# Designing an antibody Fv against a Bartonella TusA family sulfurtransferase

The starting design was an antibody Fv, a paired VH and VL, modelled against a TusA family sulfurtransferase from Bartonella. The structures were predicted, and every effect on binding described here came from computation rather than experiment.

Target: MRRLLRRQANHKQRNRSGNYLVVEKSFIYDLCGLKCPLVLLKARKKRHLLPNNITLVILSDDPLAPLDIANYCQHNNYDFKKRLENHIHHLFIIPRQNT

Starting design: VH: EVQLVESGGGLVKPGGSLKLSCTASGFTFSTSSMSWVRQTPEKRLEWVAFITSSGSLTYYPDTVKGRFTISRDNAENTLYLQMSSLKSEDTAIYYCARNREQVFEYWGLGTTLTVSS VL: DIQMTQSPSSLSASLGGRVTITCKASQDIDGEVAWYQHKPGKGPRLLIHYTSTLQPGIPSRFSGSGSGRDYSFSISNLEPEDVATYYCLQNPLGFSFGAGTKLELK

Structure prediction before any mutation:
């Protein structure tokens, strides 16, 4: 019943306390056709322009992109998730909510 | 040659529903992200929906979120826009577009939706 | 959301002339600007993306430039087929079009 509405630019996550952190806003950045390091450079610049309440989702067909984006997330203290669907990497750069 | 052919437009009363279709040819539909973009009577262009190549992720502006649903059938090379709770502000020419590098690379000819009493 | 202020709203120019259209973003968009041509009864046509990159098949008399918040689009050696409405697009957060510029011949 909830399948279609769950896809509307929101990618929900549950935190450890049982409340889920709804990623209320996502920005989907389609970089298919580009090669690293250009994929990483564009992802980095875009992340800088986006507010901390927005998940950046990189779409890439470059096999090096998952590694480059994972290293970027680790260095910058972002949460990282990845999925490979239909030969396209979906790379989630998720700002952490800290206090 | 890239072709995008929209259909399903028409006249609907406020609160009504309508489903648009877009048939694609001349490119690999199943690996392309797709969008719907509309032109209002005031000649403004407004993006209204985005879908990834597999259909796993969708994205909408707040103006249509919860009322519009973008979907695709990769076996039939067809993109859809299900619209509900239609308002007079939804009156527009609706274009199907192929996305690349976050721009609308190719566009169809459009199909017209009129929402009027 | 990022606002795009496109200027002018309309302009008239002579064949063989040159015109320039501007878009100003409400914040830095790091070159994420595209330019579209739209003629009645047709779909919009992508001319330029990422500030200055011409799409394949687009004549070099179309050009783009800019940085930060300020971007320009120019047509040189105007031809009759250039009569159209032109739009800028930015995409750092959603997709926002400028209001459009209607180009007419004198």
């Amino acid at each position: 019943m909830r399948r279609l509405l769950r896809r509307q630019a929101n990618h929900k996550q549950r935190n450890r306390s049982g409340n889920y952190l709804v990623v209320e806003k996502s920005f989907i950045y389609d970089l298919c056709g580009l090669k690293c390091p250009l994929v990483l450079l564009k992802a980095r610049k875009k992340r800088h322009l986006l507010p901390n309440n927005i998940t950046l989702v990189i779409l890439s067909d470059d096999p090096l992109a998952p590694l480059d984006i994972a290293n970027y997330c680790q260095h910058n203290n972002y949460d990282f998730k990845k999925r490979l669907e239909n030969h396209i990497h979906h790379l989630f750069i998720i700002p952490r909510q800290n206090t | 040659e890239v072709q995008l052919v929209e259909s399903g437009g028409g006249l609907v009363k406020p609160g009504g529903s309508l489903k648009l279709s877009c048939t694609a040819s001349g490119f690999t539909f199943s690996t392309s992200s797709m969008s719907w973009v509309r032109q209002t009577p005031e000649k403004r262009l407004e993006w209204v929906a985005f879908i990834t190549s597999s259909g796993s992720l969708t994205y909408y502006p707040d103006t249509v979120k919860g009322r519009f649903t973008i979907s695709r059938d990769n076996a039939e090379n067809t993109l859809y826009l299900q619209m509900s709770s239609l308002k007079s502000e939804d009156t527009a020419i609706y274009y199907c577009a192929r996305n690349r590098e976050q721009v609308f690379e190719y566009w169809g000819l459009g199909t017209t939706l009129t929402v009027s009493s | 959301d990022i606002q795009m202020t496109q200027s002018p709203s309309s302009l008239s120019a002579s064949l063989g002339g040159r015109v320039t259209i501007t878009c100003k973003a409400s914040q830095d968009i790091d070159g994420e600007v595209a330019w579209y041509q739209h003629k009645p009864g047709k779909g919009p046509r992508l001319l330029i993306h990422y500030t200055s990159t011409l799409q394949p098949g687009i004549p070099s008399r179309f050009s783009g430039s800019g940085s930060g918040r300020d971007y320009s689009f120019s047509i040189s050696n105007l031809e009759p087929e250039d009569v159209a409405t032109y739009y800028c697009l930015q995409n750092p957060l959603g997709f926002s079009f400028g209001a459009g510029t209607k180009l007419e011949l004198k």

Numbering runs sequentially along each chain. Binder residues carry the prefix VH or VL, and all others belong to the target.

VH lay across the target's strands and neighbouring loops. In CDR-H2, VH F50, VH L57 and VH Y59 gathered around I28, while VH S54 and VH S56 hydrogen-bonded to E85. The backbone of VH S30 bonded to N86. In CDR-H3, VH Q102 bonded to the backbone of I28 and D30, and VH E101 rested against L34. On the other chain, VL E32 bonded to Y29 and VL L93 lay against L50.

1. The mutant with VH S56Y, VL Y50L and VL N91G was predicted to bind worse than the starting design. VH S56 had bonded to E85, while the two VL residues had only grazed K42 and K46. The mutant could not be placed reliably on the target, so its contacts offered no explanation, and the starting design remained the running best.

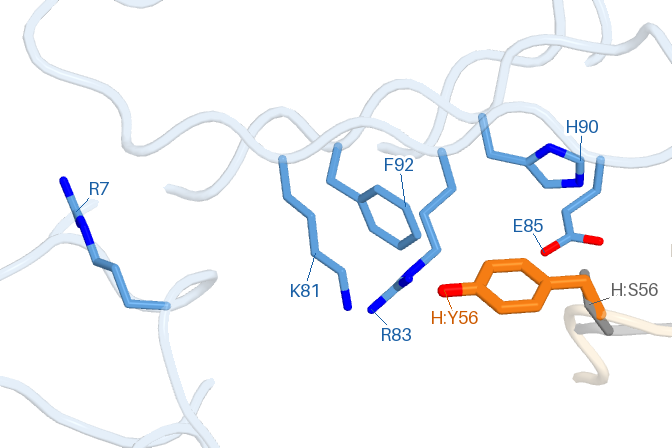
VH S56Y is shown near R83, E85 and H90, with the old side chain gray, the new one orange and target residues blue. Here and below, any dashes link polar atoms that lie close in one sampled model; the text follows the consensus of the predictions, so the two can differ.

2. VL P92S, in CDR-L3, was expected to enhance affinity. The proline had only brushed F27 and K46, whereas serine hydrogen-bonded to the helix residue K46 through both backbone and side chain. Giving this lysine a polar partner probably outweighed the contacts that VH Y59 lost with A9 and S26 as the pose shifted. The mutant became the running best.

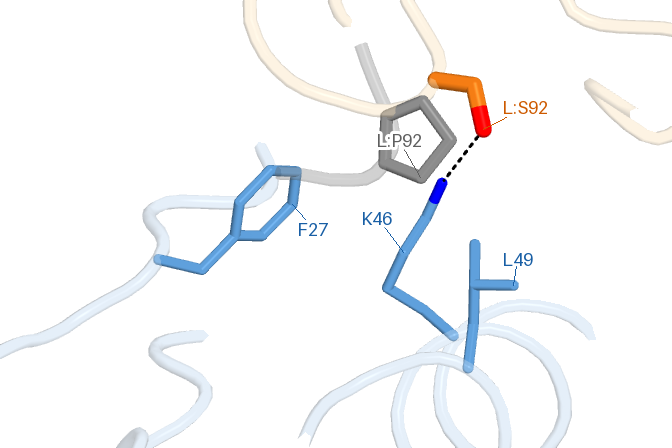
VL P92S is shown with F27, K46 and L49.

3. VL D30E, in CDR-L1, left predicted binding about the same. Aspartate had formed a salt bridge with K45, while the longer glutamate leaned on L49 instead. The pose moved and VL E32 settled against Y29, so the new packing may have offset the lost bridge. The edit was not kept.

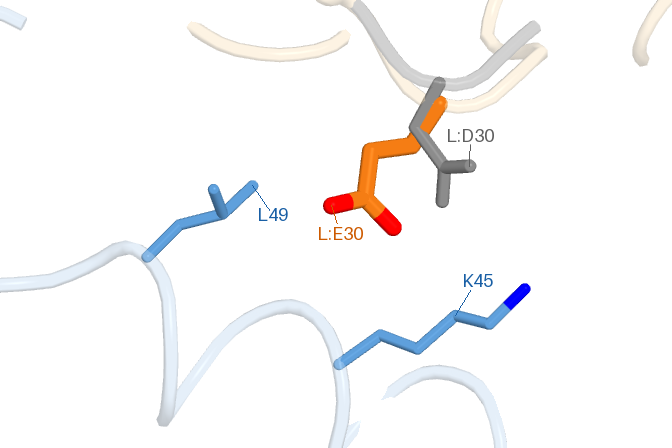
VL D30E is shown with K45 and L49.

4. With VH S53A, in CDR-H2, expected affinity was essentially unchanged. Serine had only skimmed E85, N86 and I88, and alanine stayed at the fringe of the latter two. A shift in pose traded some packing elsewhere, but the hydroxyl itself appeared dispensable. The running best stood.

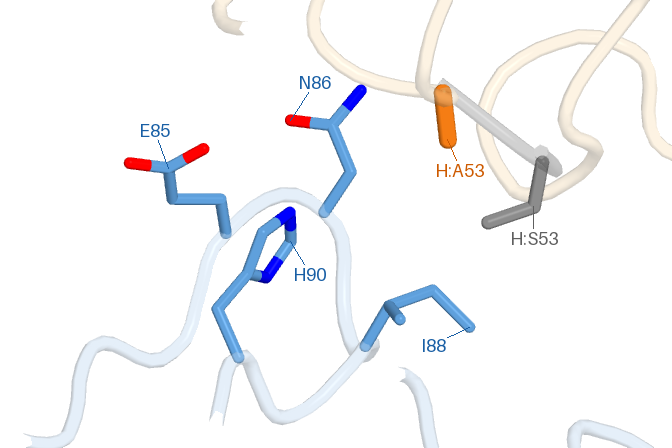
VH S53A is shown with E85, N86, I88 and H90.

5. The VH E101M mutant was expected to be a stronger binder. Like the glutamate, methionine made a backbone hydrogen bond with C32 and lay against L34, but in the shifted pose it also covered G33. A flexible, nonpolar side chain plausibly suited this uncharged stretch of loop better than a carboxylate, which is costly to shield from water. This became the running best.

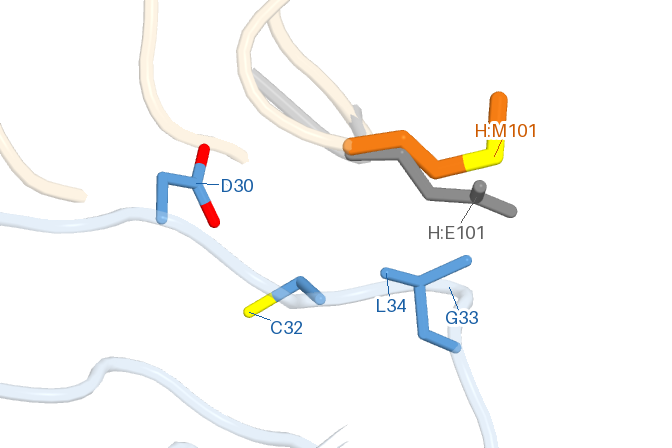
VH E101M is shown with C32, G33 and L34, the old binder laid onto the new pose.

6. Together, VH T31E, VH S33N and VL Y50R were predicted to impair binding severely. VH E31 lay against N86 rather than H87, VH N33 still only grazed D30 and L59, and VL R50 reached L34. VH S53 gained a bond to N86, but VH M101 lost L34, VH S56 lost E85 and VH Q102 lost its backbone pairing with D30. The arginine may have displaced the methionine, though no single edit could be blamed. All were dropped.

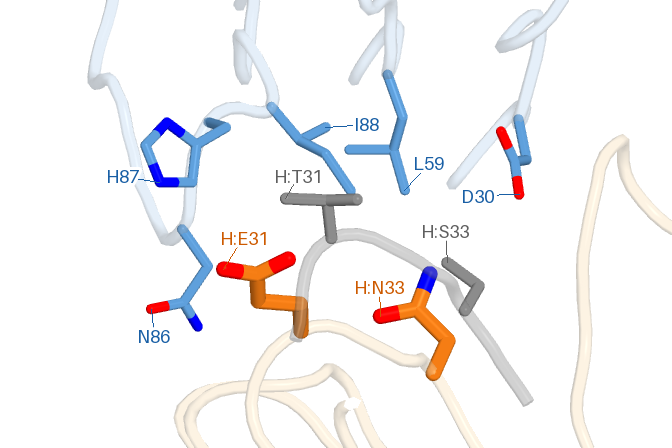
VH T31E and VH S33N are shown with D30, L59, N86 and H87.

7. For VH S33G, VH N99F and VL L93F, the predicted effect was negative. VH G33 lost touch with L59, VH F99 pressed against D30, and VL F93 exchanged L4 and F27 for Y20 and L49. The pose shifted, and VH Q102 lost its bond to the I28 backbone. The added aromatic bulk may have unseated CDR-H3 from the strand, and the mutant was set aside.

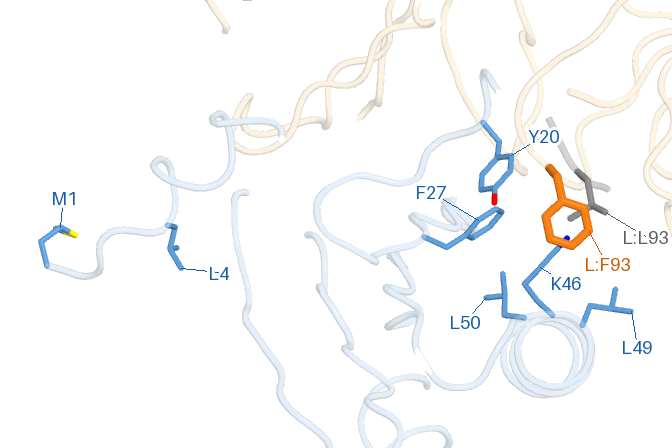
VL L93F is shown with L4, Y20, F27 and L49.

8. Combining VH S30Y, VH R100M and VL D30N was expected to reduce affinity. The tyrosine kept the backbone bond to N86 and added packing against N86 and H87. However, VH M100 no longer approached D61 as the arginine had, and VL N30 touched K45 without a salt bridge. Removing charges that complemented the target may have cost more than the packing repaid. None of the edits was retained.

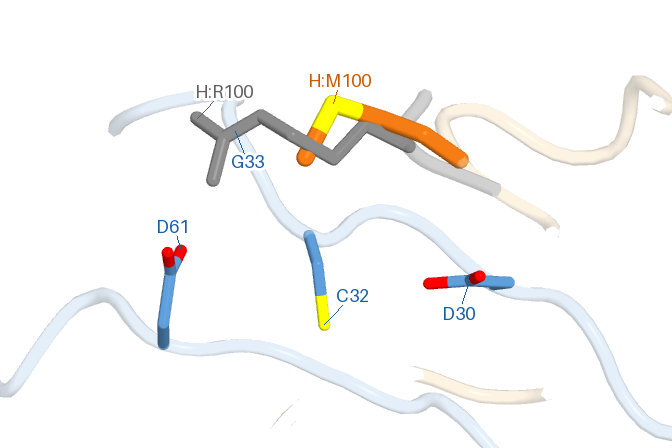
VH R100M is shown with D30, C32, G33 and D61.

9. VH S56H alone was predicted to bind worse. Serine had hydrogen-bonded to E85, whereas histidine only hovered near N10, R83 and E85. New contacts from VH S33 to D30 and from VH T52 to I28 did not make up the difference. A small hydroxyl seemed to fit beside E85 better than a ring, consistent with the tyrosine in mutant 1. Serine stayed.

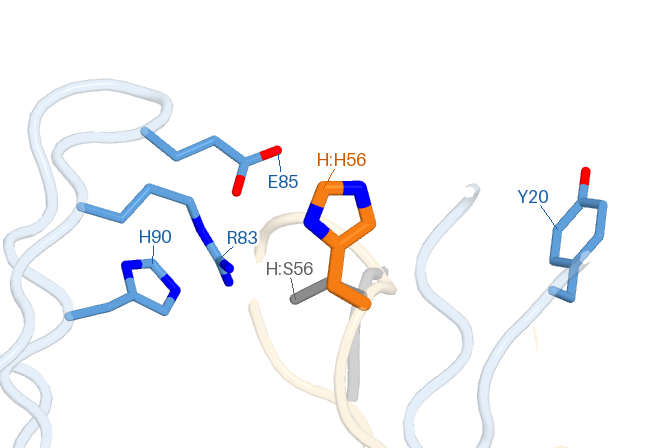
VH S56H is shown with R83, E85 and H90.

10. The mutant carrying VH S54R, VH Y59F and VL G94L was expected to be a much weaker binder. Beforehand, VH S54 had bonded to E85, VH Y59 had rested on Q8 and I28, and VL G94 had just reached F27. No dependable pose emerged afterwards. Crowding by arginine or leucine was possible but could not be confirmed, and the running best was unchanged.

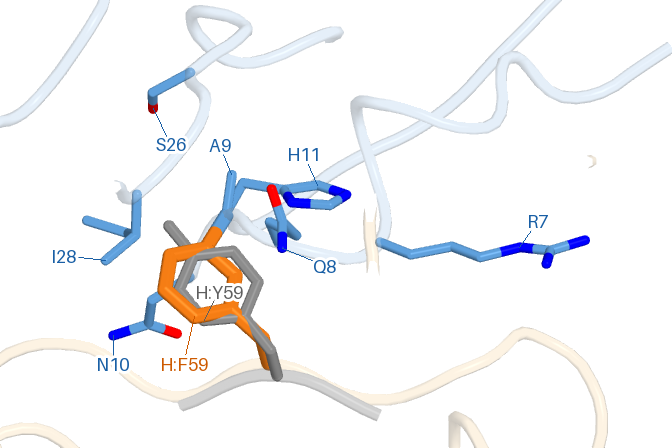
VH Y59F is shown with Q8, S26 and I28.

11. VH T52V, in CDR-H2, made no appreciable difference to predicted binding. Threonine had only skimmed L59, while valine, similar in shape but wholly nonpolar, nestled against I28 and L59. The chemistry suited this hydrophobic strand surface, and the contacts did not explain why no gain followed. The edit was not adopted at this point.

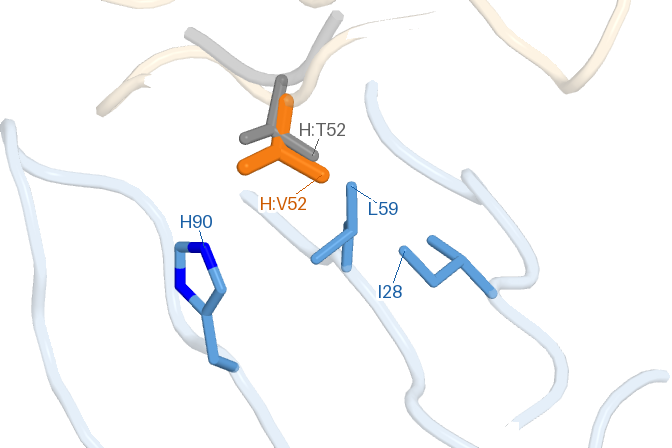
VH T52V is shown with I28, L59 and H90.

12. VH R100K, VL D30G and VL L93S together had a strongly negative predicted effect. The original residues had supplied a loose approach to D61, the salt bridge with K45, and packing against L4 and F27, respectively. The mutant had no trustworthy placement. Shortening all these side chains may have removed too much support, and they were left as they had been.

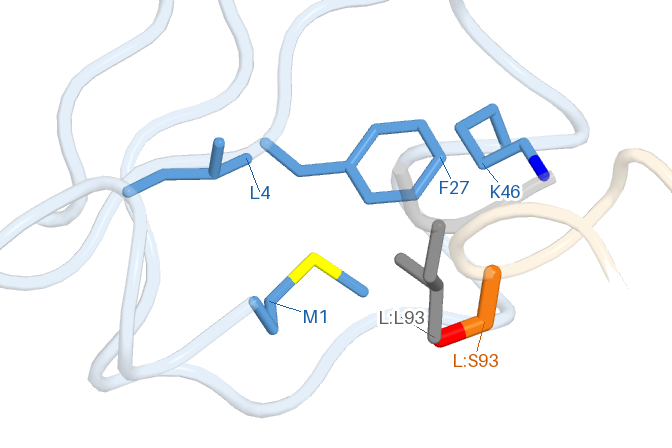
VL L93S is shown with L4, F27 and K46.

13. With VH S33D, VH S54R and VH Y59S, the design was predicted to bind far worse. Its position on the target was uncertain, so the reasons were conjectural. The edits put an acid near the acidic D30, replaced a hydroxyl bonded to E85, and removed a ring from I28. VH S54R had also appeared in mutant 10, but was never tested alone. The running best was retained.

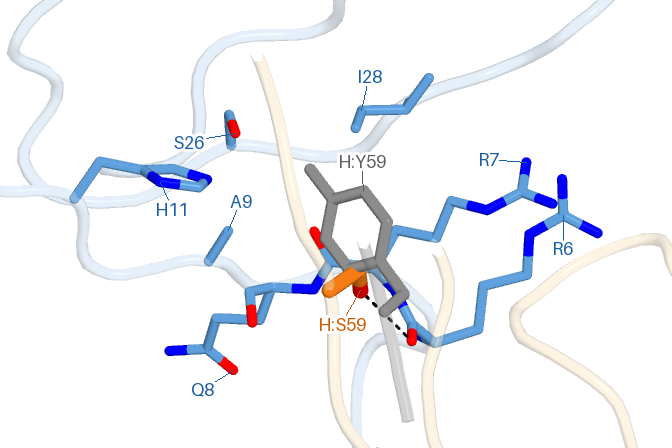
VH Y59S is shown with Q8, S26 and I28.

14. The combination of VH T52V, VH S53A and VL F95W was predicted to improve binding. Valine settled against L59, alanine only brushed N86, and VH S54 gained packing against E85. Neither the old nor the new residue at VL position 95 made a lasting target contact. Each VH edit had been neutral alone, so the gain may have come from their pairing or indirectly from the tryptophan. All three entered the running best.

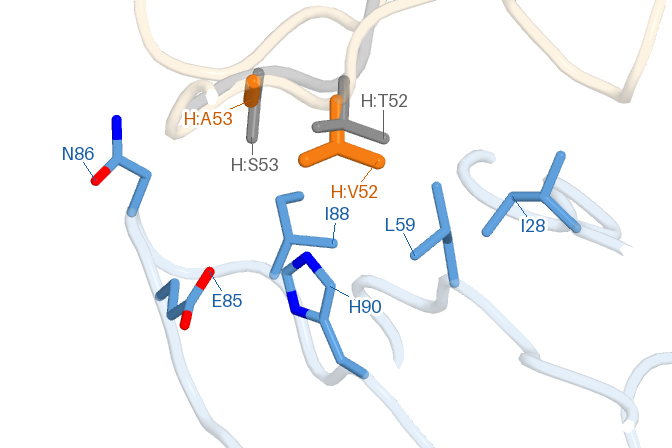
VH T52V and VH S53A are shown with I28, L59, E85 and N86.

15. VH E105Q, VL V33I and VL T51A were jointly expected to enhance affinity. None of these positions touched the target consistently, before or after, but VH R100 now formed a salt bridge with the loop residue D61. The edits may have adjusted the shape or electrostatic surroundings of CDR-H3, although their separate contributions were unknown. The mutant became the running best.

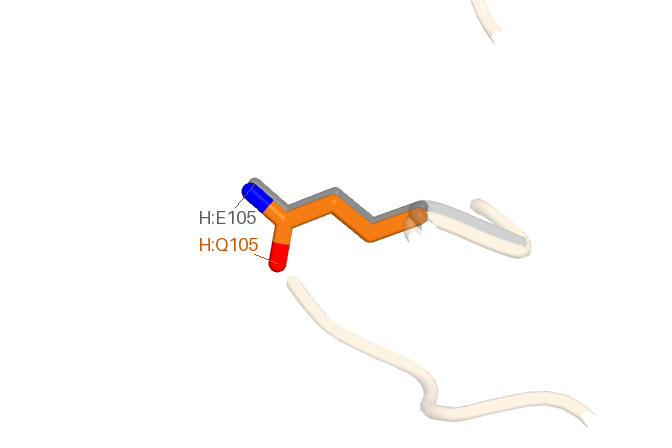
VH E105Q is shown, with no target residue close enough to be drawn.

16. Introducing VH S33K, VH M101W and VL Y50D was expected to reduce affinity sharply. The lysine reached L59 and formed a salt bridge with D30, but VH W101 lost hold of L34 and VL D50 stood clear of the target. In the shifted pose, VH V52 left L59, VH R100 left D61, and VH Q102 lost its backbone pairing with D30. The larger side chains may have pried the interface apart, and the edits were discarded.

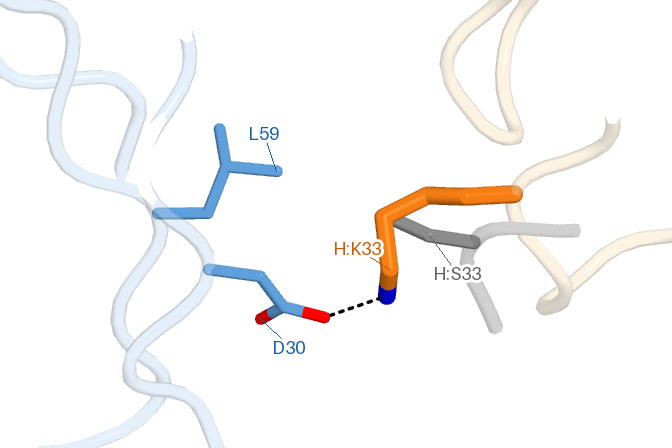
VH S33K is shown with D30 and L59.

17. The mutant with VH S54T, VH Q102N and VL T53F was predicted to bind much worse. Threonine touched E85 without hydrogen-bonding to it, and VL F53 stayed away from the target. Asparagine kept the packing against Y29 and the backbone pairing with D30, but lacked glutamine's side-chain bonds to the backbone of I28 and D30, probably for want of reach. As the pose moved, VH S56 and VH Y59 lost their bonds to E85 and S26. New contacts, including a salt bridge from VL E32 to K42, did not compensate, and the running best stood.

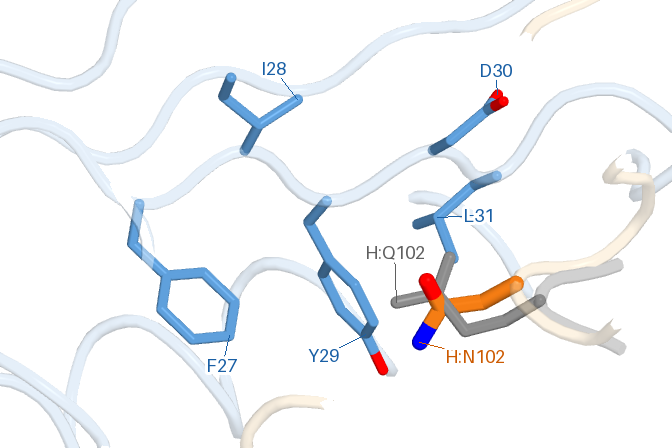
VH Q102N is shown with I28, Y29 and D30.

18. VH M101E, VL I33V and VL W95F, each restoring a starting residue, were predicted to impair binding. Glutamate still lay against L34 and the VL positions remained out of steady contact, while VH Y59 lost its bond to S26. The result agreed with the preference for methionine in mutant 5, although the VL edits could also have contributed. The reversions were not kept.

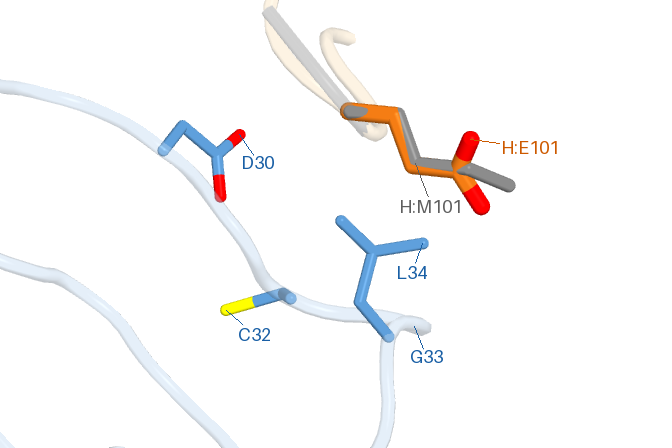
VH M101E is shown with C32, G33 and L34, the old binder laid onto the new pose.

The best design overall was mutant 15, which carried VH T52V, VH S53A, VH E101M, VH E105Q, VL V33I, VL T51A, VL P92S and VL F95W. It was expected to be a far stronger binder than the starting design, and its interface was predicted with confidence.

Final design: VH: EVQLVESGGGLVKPGGSLKLSCTASGFTFSTSSMSWVRQTPEKRLEWVAFIVASGSLTYYPDTVKGRFTISRDNAENTLYLQMSSLKSEDTAIYYCARNRMQVFQYWGLGTTLTVSS VL: DIQMTQSPSSLSASLGGRVTITCKASQDIDGEIAWYQHKPGKGPRLLIHYASTLQPGIPSRFSGSGSGRDYSFSISNLEPEDVATYYCLQNSLGWSFGAGTKLELK

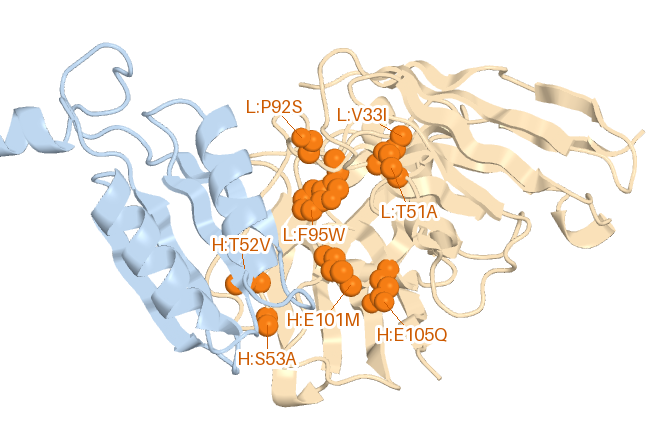
The whole final complex is shown with the target pale blue, the binder pale orange and the side chains that differ from the start as orange spheres.

The predictions favored a binder that gripped the target's I28 to D30 strand, with glutamine at VH 102 bonding to its backbone. Around this they favored nonpolar cover: VH F50 and VH Y59 on I28, VH V52 on L59, and VL L93 on F27. Single edits gave the clearest support to three choices: methionine at VH 101 against L34, serine at VL 92 beside K46, and serine at VH 56 beside E85.

The target's other charged sites were met by VH S54 at E85, VH R100 at D61 and VL D30 at K45, with VL E32 also pairing with K46. The K45 bridge proved exchangeable when glutamate found other packing.

The predictions disfavored an acid at VH 101 and a ring at VH 56. Less certainly, because the edits came in groups, they disfavored bulky residues at VH 33, VH 54 and VH 101, a shorter side chain at VH 102, and replacing VH R100. New contacts tended not to help when they came at the expense of the bonds to the I28 to D30 strand or to E85.